The target is a polymerase nucleotidyl transferase domain-containing protein from Pseudomonadota.

Target sequence: MSSDSDRPALHLPARYLAIVKDILRRYLPHAEVWAYGSRVNGDHYDASDLDLVVRQPDDLTRRQPDLDEIAAAFSDSDLPILVQIVDWARIPDAFREEIEAGYMVLQRVDSSTLSPPASSTPTSAPCRSSGR

Starting nanobody, numbered sequentially along the chain: QWQLVESGGGLVQAGGSLRLSCTASGFTFRSFDMGWYRQTAGNEREWVAAIINRYFPYYADSVKGRFTISRDNAKNTVYLQMNSLKPEDTAVYYCAASRTFQEGDDDGYTYWGQGTPVTVSS

Here is the predicted structure of the unmutated complex.
């Protein structure tokens, strides 16, 4: 097999993928989400977990709040497999390198919402309300 | 009711080995990242090792090459194999579980064990 035709593909039944995308849309509408691990690298079996990483592409050091709530949403769903979600901002560089070696983009942030750092025109930040 | 129970600690001579175990109950073990911390009297808890996303082992520099973390999801158990032990490894060792791994940071861990003491004599 040619190595140049080895594109990562997500090995997940379509009905599971639909549930995953619905939860991501609800809880993480503005984040980039990658799939990695056995379902991307071909080491999976039918009950394999789905491995996800959440990223903030405009600031990869910004932590995603409420990851426990998002993990609970997956646990409460109709999925018969476990979904593991990690935060790019919280994992070590060695693990980021592992993920970069084999991933698939599952959810992309709209390119119109990716702003350059700090100097972008639309200010999402409100004016300072108090000096505390 | 959740529980993390460490075992396998004890007294060992320098250069020796111990295998710590931590058995979990009351939560979905395989969905959690597992880690080991240690603490000496009067000091803050020090991170030792973690197994990220069920499979990726990561170690503090002080233990790399000597300690190995592993897990057995069928037994709800995480292990710490400690080889080439030094007196500096003397501590109470704690097992911890988190839904989301945080490197070195202990305020994201959901569950903590009671600890198992390890003493390495010269």
């Amino acid at each position: 097999m040619s190595s140049d035709s080895d594109r990562p593909a997500l090995h997940l039944p379509a009905r599971y993928l639909a549930i995953v995308k619905d939860i991501l849309r609800r809880y993480l509408p503005h984040a980039e989400v990658w799939a990695y691990g056995s379902r991307v690298n071909g080491d999976h079996y039918d009950a394999s977990d789905l491995d996800l990483v959440v990223r903030q592409p405009d600031d990869l050091t910004r932590r995603q709040p409420d990851l426990d709530e998002i993990a609970a949403a997956f646990s409460d769903s109709d999925l018969p497999i476990l979904v593991q979600i990690v935060d790019w901002a919280r994992i070590p560089d060695a693990f980021r390198e592992e993920i970069e070696a084999g991933y698939m983009v599952l959810q992309r942030v709209d390119s119109s919402t990716l702003s350059p750092p700090a100097s972008s025109t639309p200010t999402s930040a409100p004016c300072r309300s108090s000096g505390r | 009711q959740w529980q993390l129970v460490e075992s396998g600690g004890g007294l060992v001579q320098a250069g020796g080995s111990l295998r710590l175990s931590c058995t979990a109950s009351g939560f979905t073990f395989r969905s959690f990242d597992m880690g080991w911390y240690r603490q000496t009297a009067g000091n803050e808890r020090e991170w030792v090792a973690a197994i990220i996303n069920r499979y990726f082992p990561y170690y503090a520099d002080s233990v790399k090459g000597r300690f190995t973390i592993s897990r057995d999801n069928a037994k709800n158990t995480v292990y710490l194999q400690m080889n080439s032990l030094k007196p500096e490894d003397t501590a109470v060792y704690y097992c911890a579980a988190s839904r989301t791994f945080q490197e070195g940071d202990d305020d994201g861990y959901t569950y903590w064990g009671q600890g198992t003491p390890v003493t390495v004599s010269s």

Every structure and binding effect described here is a computed prediction, and none has been measured.

## Trial 1: Edits in all three loops

Does S31V+F56M+Y58H+E103K make the nanobody bind better? No, it is predicted to bind worse than the starting design, which remains the incumbent.

In the binder's CDR2, Phe56 lies against target Ala94, Phe95 and Glu98, while Tyr58 covers target Pro92. Binder Ser31 makes a backbone hydrogen bond to target Gln84, and binder Glu103 grazes target Arg90. The variant cannot be placed reliably, so its contacts are unknown. Losing two broad rings from a largely nonpolar patch is one plausible cost.

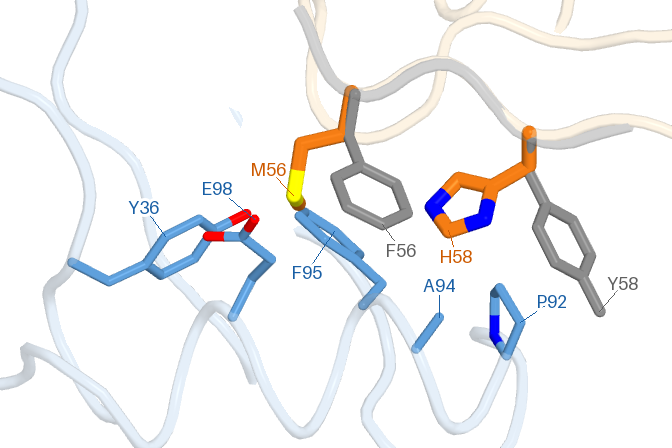
Y58H and F56M overlaid on the earlier pose near target Pro92, Ala94, Phe95 and Glu98, with old side chains gray, new ones orange and target residues blue. In every panel, a dashed line is a polar contact in that particular model; the text counts only contacts that most of the models share.

## Trial 2: Asn53 and CDR3

How does N53G+R99L+Q102N+E103G stack up against the incumbent? It falls behind in predicted binding.

Binder Asn53 hydrogen-bonds to target Tyr36 and Asp51 and rests against target Phe95. Glycine has no side chain to do that work, which may explain the decline. However, the other edits alter residues beside target Ala71 and Arg90, and the variant yields no dependable complex to inspect.

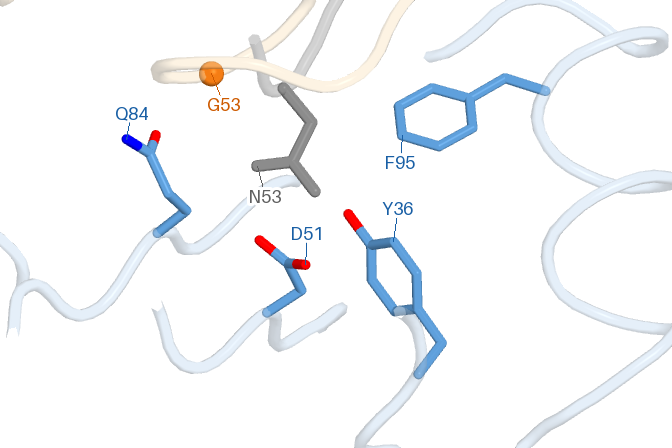
N53G among target Tyr36, Asp51, Gln84 and Phe95.

## Trial 3: Pairs in CDR1 and CDR3

True or false: R30N+S31Y+R99H+T100I changes binding very little? True, according to the prediction, and the incumbent stays.

Binder Asn30 gives up arginine's salt bridge to target Asp49, but keeps contact with target Leu82 and gains a backbone hydrogen bond to Gln84. Binder Tyr31 trades serine's bond to that glutamine for contact with target Ser75 and Leu82. In CDR3, His99 still meets target Ala71, and Ile100 reaches target Ile85 as well as Leu67. The added packing may offset the lost charge pair.

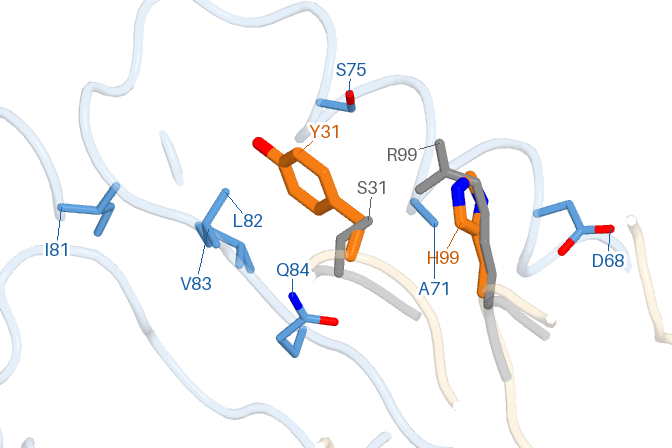
S31Y and R99H with target Ala71, Ser75, Leu82 and Gln84.

## Trial 4: Acidic side chains

Is R30D+D105E better, worse or a tie? Worse, in modelled binding.

Binder Asp105 has no lasting target contact in the incumbent, so suspicion falls on position 30. With no trustworthy placement for the variant, the reason is an inference: a negative aspartate would face target Asp49, where positive arginine forms a salt bridge. Repulsion would also fit the tolerance of neutral asparagine in trial 3.

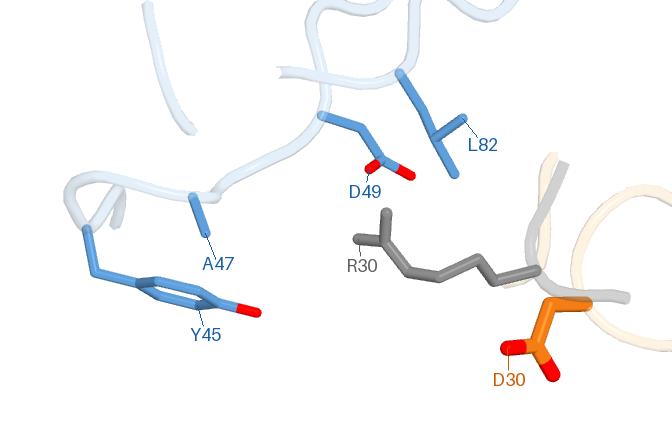
R30D beside target Tyr45, Ala47, Asp49 and Leu82.

## Trial 5: Arg54 and Phe56

Does R54G+F56Q raise binding? It doesn't; it lowers the predicted affinity.

Binder Arg54 forms salt bridges with target Asp49 and Asp51 and lies along Gln84. Glycine removes both its charge and its reach, while Gln56 offers a polar amide where a ring meets target Ala94 and Phe95. Either loss could matter, and the variant's binding mode is too uncertain to say more.

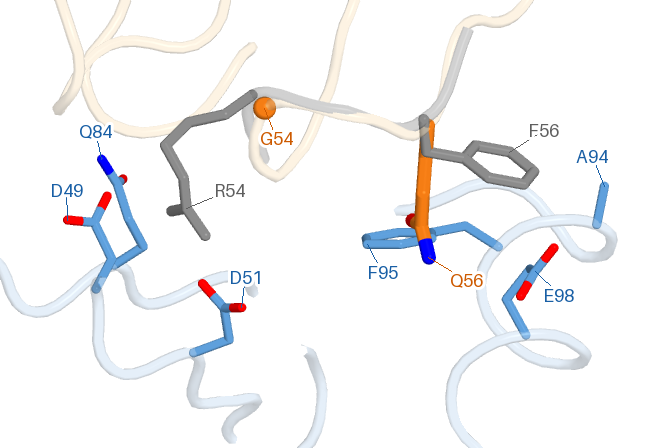
F56Q and R54G overlaid on the earlier pose, with target Asp49, Asp51, Ala94 and Phe95.

## Trial 6: Phe32 and CDR3

Does F32Y+T100V+E103G+Y109S improve binding? Yes, predicted binding rises sharply, and all four edits pass into the new incumbent.

Binder Val100 replaces threonine's hydroxyl with a methyl group, keeping target Leu67 and adding Ile85, both natural partners for a nonpolar side chain. Binder Gly103 brushes target Arg63 as well as Arg90. Binder positions 32 and 109 make no consistent contact before or after.

Unedited binder residues gain too: Tyr55 settles against target Phe95, Arg99 hydrogen-bonds to target Ser75, and Gln102 makes a backbone hydrogen bond to target Arg90. A flexible glycine may help CDR3 seat itself, but no single edit earns the credit. Ile100 also reaches target Ile85 in the tie of trial 3, and E103G appears in the loss of trial 2.

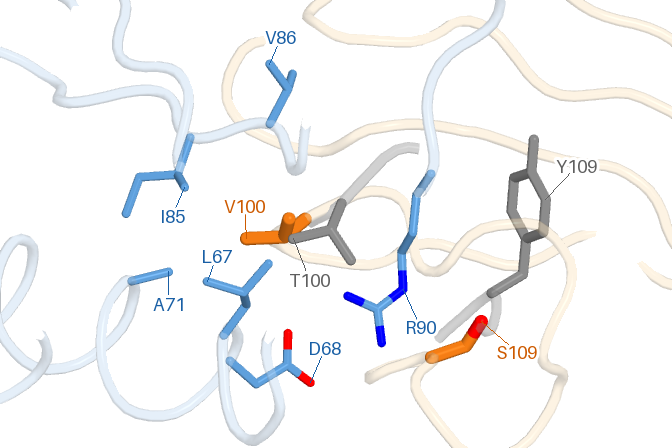
T100V and Y109S with target Leu67, Asp68, Ile85 and Arg90.

## Trial 7: Histidine and proline

Where does R54H+G103P stand against the new incumbent? Far behind it in predicted binding.

Histidine is shorter than arginine and mostly uncharged, so it is unlikely to preserve binder Arg54's bridges to target Asp49 and Asp51. Proline also restricts the CDR3 backbone near target Arg63 and Arg90. Both explanations are tentative, since no convincing bound arrangement emerges.

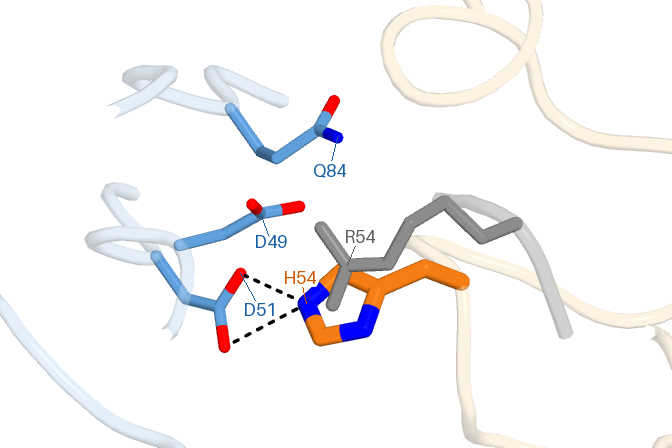
R54H with target Asp49, Asp51 and Gln84.

## Trial 8: Positions 30, 52, 58 and 103

Is it true that R30T+I52F+Y58F+G103I makes little difference? No, computed binding deteriorates badly.

Binder Ile52 fits against target Pro92 and Phe95, with binder Tyr58 sharing the proline. Phenylalanine keeps both sites hydrophobic, but might crowd position 52. The variant also removes the charge that pairs with target Asp49 and puts a branched side chain in place of binder Gly103. Its position on the target is unresolved, leaving all four edits suspect.

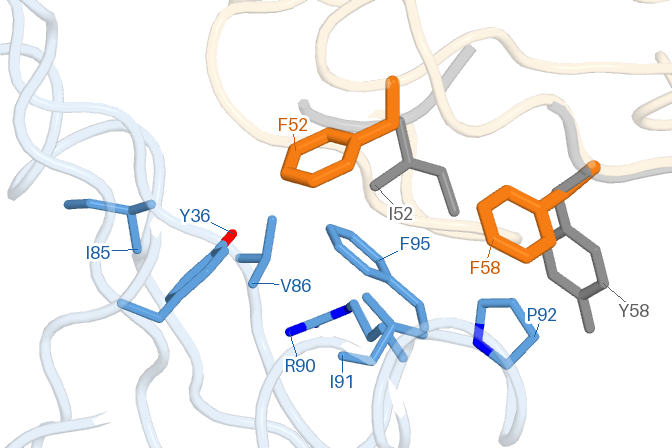
I52F and Y58F overlaid on the earlier pose, near target Ile91, Pro92 and Phe95.

## Trial 9: Pairs in CDR2 and CDR3

Does N53Y+R54H+F101A+G103P count as better, worse or level? Much worse, by prediction.

Both edits from trial 7 return. In addition, a bulky tyrosine replaces binder Asn53, which bonds to target Tyr36 and Asp51 while fitting against Val86 and Phe95. Alanine removes the ring that binder Phe101 lays on target Arg90. The new contacts cannot be established, and the repeated pair may be enough to explain the drop.

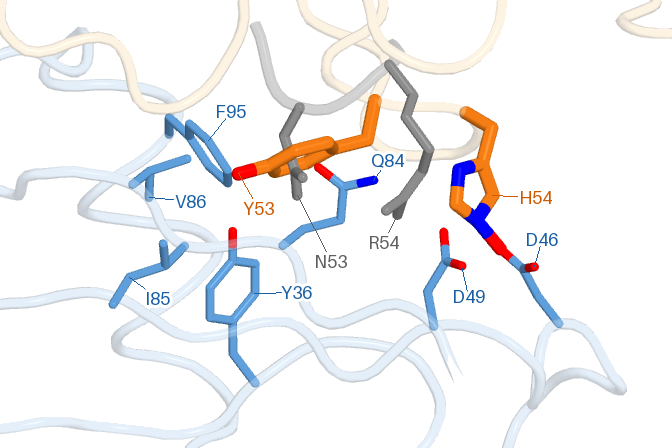
N53Y and R54H among target Tyr36, Asp49, Gln84, Val86 and Phe95.

## Trial 10: Glycine at 53, tryptophan at 101

Does N53G+R99L+F101W+Q102N strengthen binding? It doesn't; expected binding falls a long way.

Binder Gly53 loses the hydrogen bonds to target Tyr36 and Asp51 and only skims Gln84, Val86 and Phe95. Binder Leu99 keeps target Ala71 but drops the bond to Ser75, and binder Asn102 loses the backbone bond to target Arg90. Binder Trp101 does gain, bonding to the backbone of target Arg90 and extending its contact to Ile91. That apparently cannot repay the polar contacts lost elsewhere.

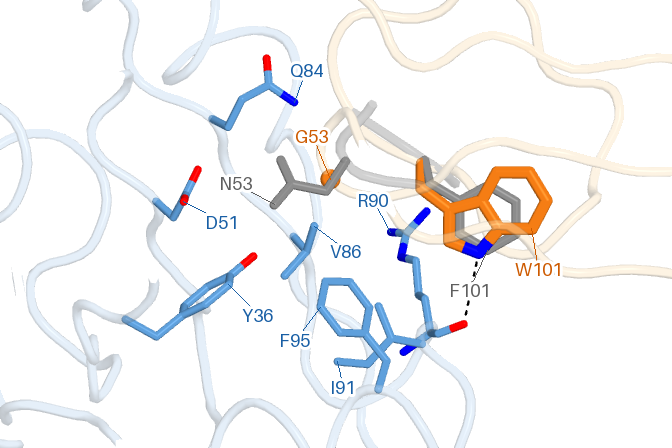
N53G and F101W with target Tyr36, Asp51, Arg90 and Ile91.

## Trial 11: Rearranging charges

Does S31G+N53E+R54Y+G108K give a tighter binder? No, it is predicted to be far weaker.

The binder's Asn53 and Arg54 offer hydrogen-bond donors and a positive charge to the target's acidic patch at Asp49 and Asp51. Glutamate and tyrosine make that binder pair negative, which probably invites repulsion. The other edits change residues beside target Leu82 and Asp68, with effects that the poorly defined complex cannot reveal.

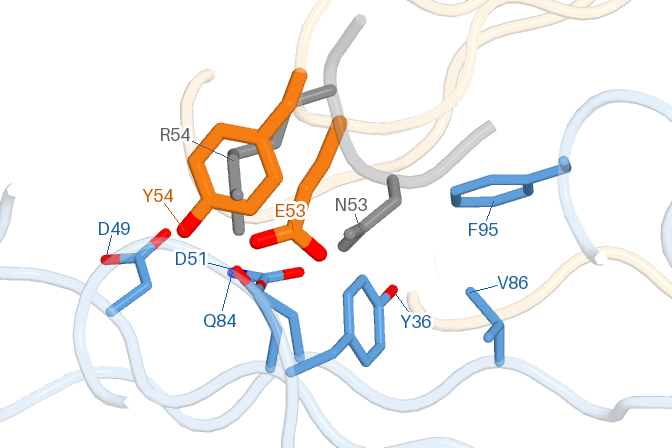
N53E and R54Y overlaid on the earlier pose, with target Tyr36, Asp49, Asp51 and Gln84.

## Trial 12: Positions 30, 31, 56 and 103

How does R30G+S31R+F56L+G103A compare with the incumbent? It trails by a wide margin in modelled binding.

The CDR1 arginine moves one place along, where it may no longer reach target Asp49. Binder Leu56 lacks the flat face that phenylalanine presents to target Pro92, Ala94 and Phe95, and binder Ala103 has less backbone freedom than glycine. These are possible causes only, as the variant cannot be located on the target with confidence.

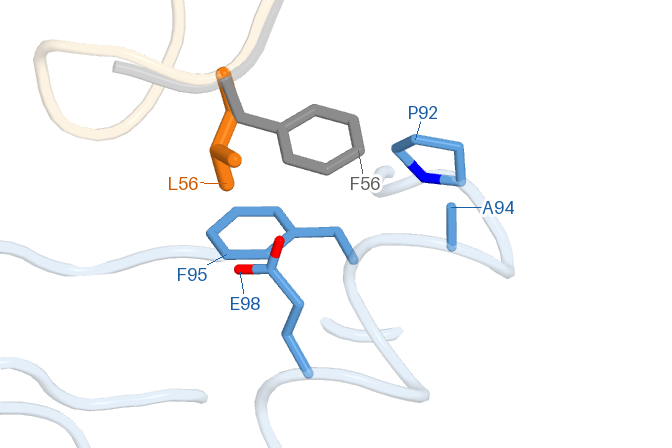
F56L overlaid on the earlier pose, beside target Pro92, Ala94, Phe95 and Glu98.

## Trial 13: Glycines in and out

True or false: Y58G+R99H+G103S+G108Y leaves binding about where it is? False; predicted binding drops steeply.

Binder Gly58 has no ring to cover target Pro92, and His99 may be too short to keep arginine's bond to target Ser75. Two CDR3 glycines also acquire side chains, including a large one near target Asp68. Lost packing and a disturbed loop are both plausible, though the modelled complex is too doubtful to confirm either.

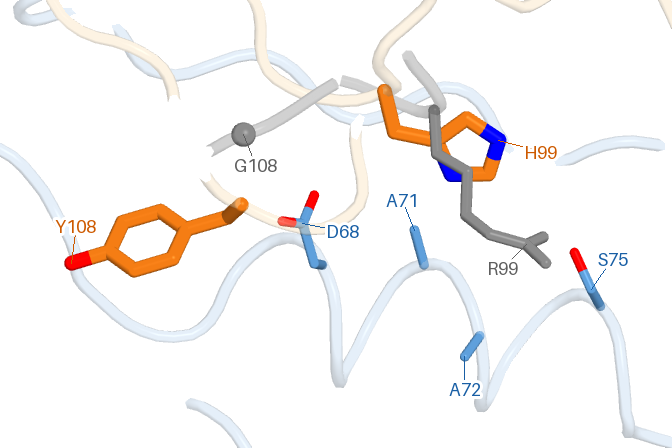
R99H and G108Y with target Asp68, Ala71, Ala72 and Ser75.

## Trial 14: Two CDR3 aspartates

Is D106I+D107S a gain, a loss or a tie? A gain in predicted binding, and both edits join the incumbent.

Neither position holds a stable contact with the target, before or after. The changes appear elsewhere: binder Asp105 gains a salt bridge to target Arg90, while binder Arg99 loses its hydrogen bond to target Ser75. Removing two of three consecutive aspartates may ease repulsion within the loop and let the remaining one turn toward its partner.

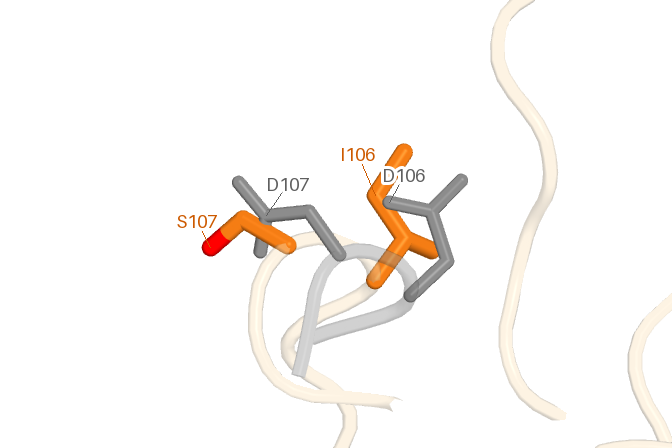
D106I and D107S, with no target residue near enough to be drawn.

## Trial 15: Arg99 and Phe101

Does R99L+F101W raise binding? It doesn't; computed binding goes down, and the incumbent stays.

Binder Arg99 lies across target Ala71 and Ala72, whereas the shorter leucine reaches only Ala71. Binder Phe101 now makes just glancing contact with target Leu67 and Arg90, and tryptophan adds an equally faint touch on Ile91. The pair seems to give up coverage of the target helix for little return.

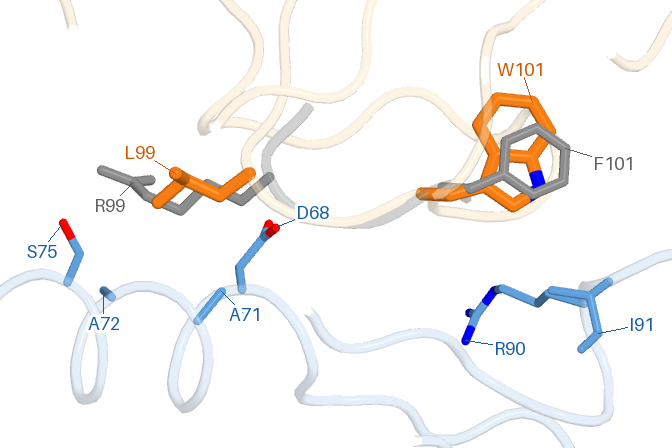
R99L and F101W with target Ala71, Ala72, Arg90 and Ile91.

## The resulting design

The best design comes from trial 14 and carries F32Y+T100V+E103G+D106I+D107S+Y109S. It is predicted to bind far better than the start, with moderate confidence in the modelled interface.

Final sequence: QWQLVESGGGLVQAGGSLRLSCTASGFTFRSYDMGWYRQTAGNEREWVAAIINRYFPYYADSVKGRFTISRDNAKNTVYLQMNSLKPEDTAVYYCAASRVFQGGDISGSTYWGQGTPVTVSS

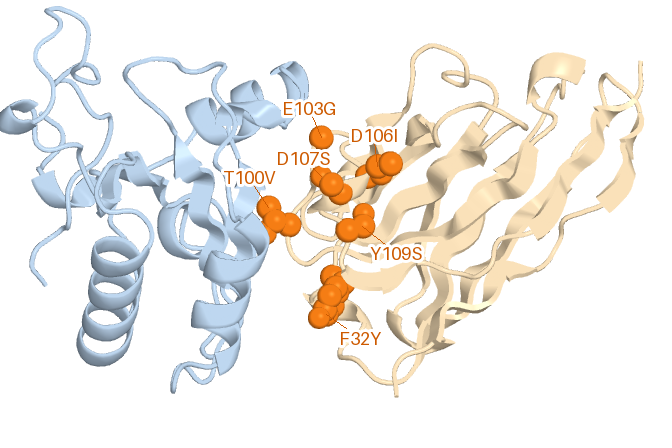
The whole final complex, with the target pale blue, the binder pale orange and side chains that differ from the start as orange spheres.

## What this target wants

The predictions favor keeping CDR2 intact. Binder Asn53 supplies a compact hydrogen-bonding group for target Tyr36 and Asp51, and binder Arg54 supplies a long, positive side chain for target Asp49 and Asp51. Around them, the binder's Ile52 and aromatic Tyr55, Phe56 and Tyr58 cover the target's nonpolar patch at Pro92, Ala94 and Phe95. In CDR1, Arg30 pairs with target Asp49, though neutral asparagine is tolerated in one combination.

In CDR3, the favored design has a long Arg99 across target Ala71 and Ala72, and a small, nonpolar Val100 against target Leu67 and Ile85. Binder Gln102 and Gly103 make backbone hydrogen bonds to target Arg90 and Arg63 respectively, and binder Asp105 forms salt bridges with both. Uncharged residues at binder positions 106 and 107 appear to help indirectly.

The predictions argue against acidic residues at binder positions 30 or 53, removing the charge at 54, stripping the CDR2 rings, or replacing Gly103. Every trial changes several residues at once, so these preferences are firmer for the combinations than for any one position.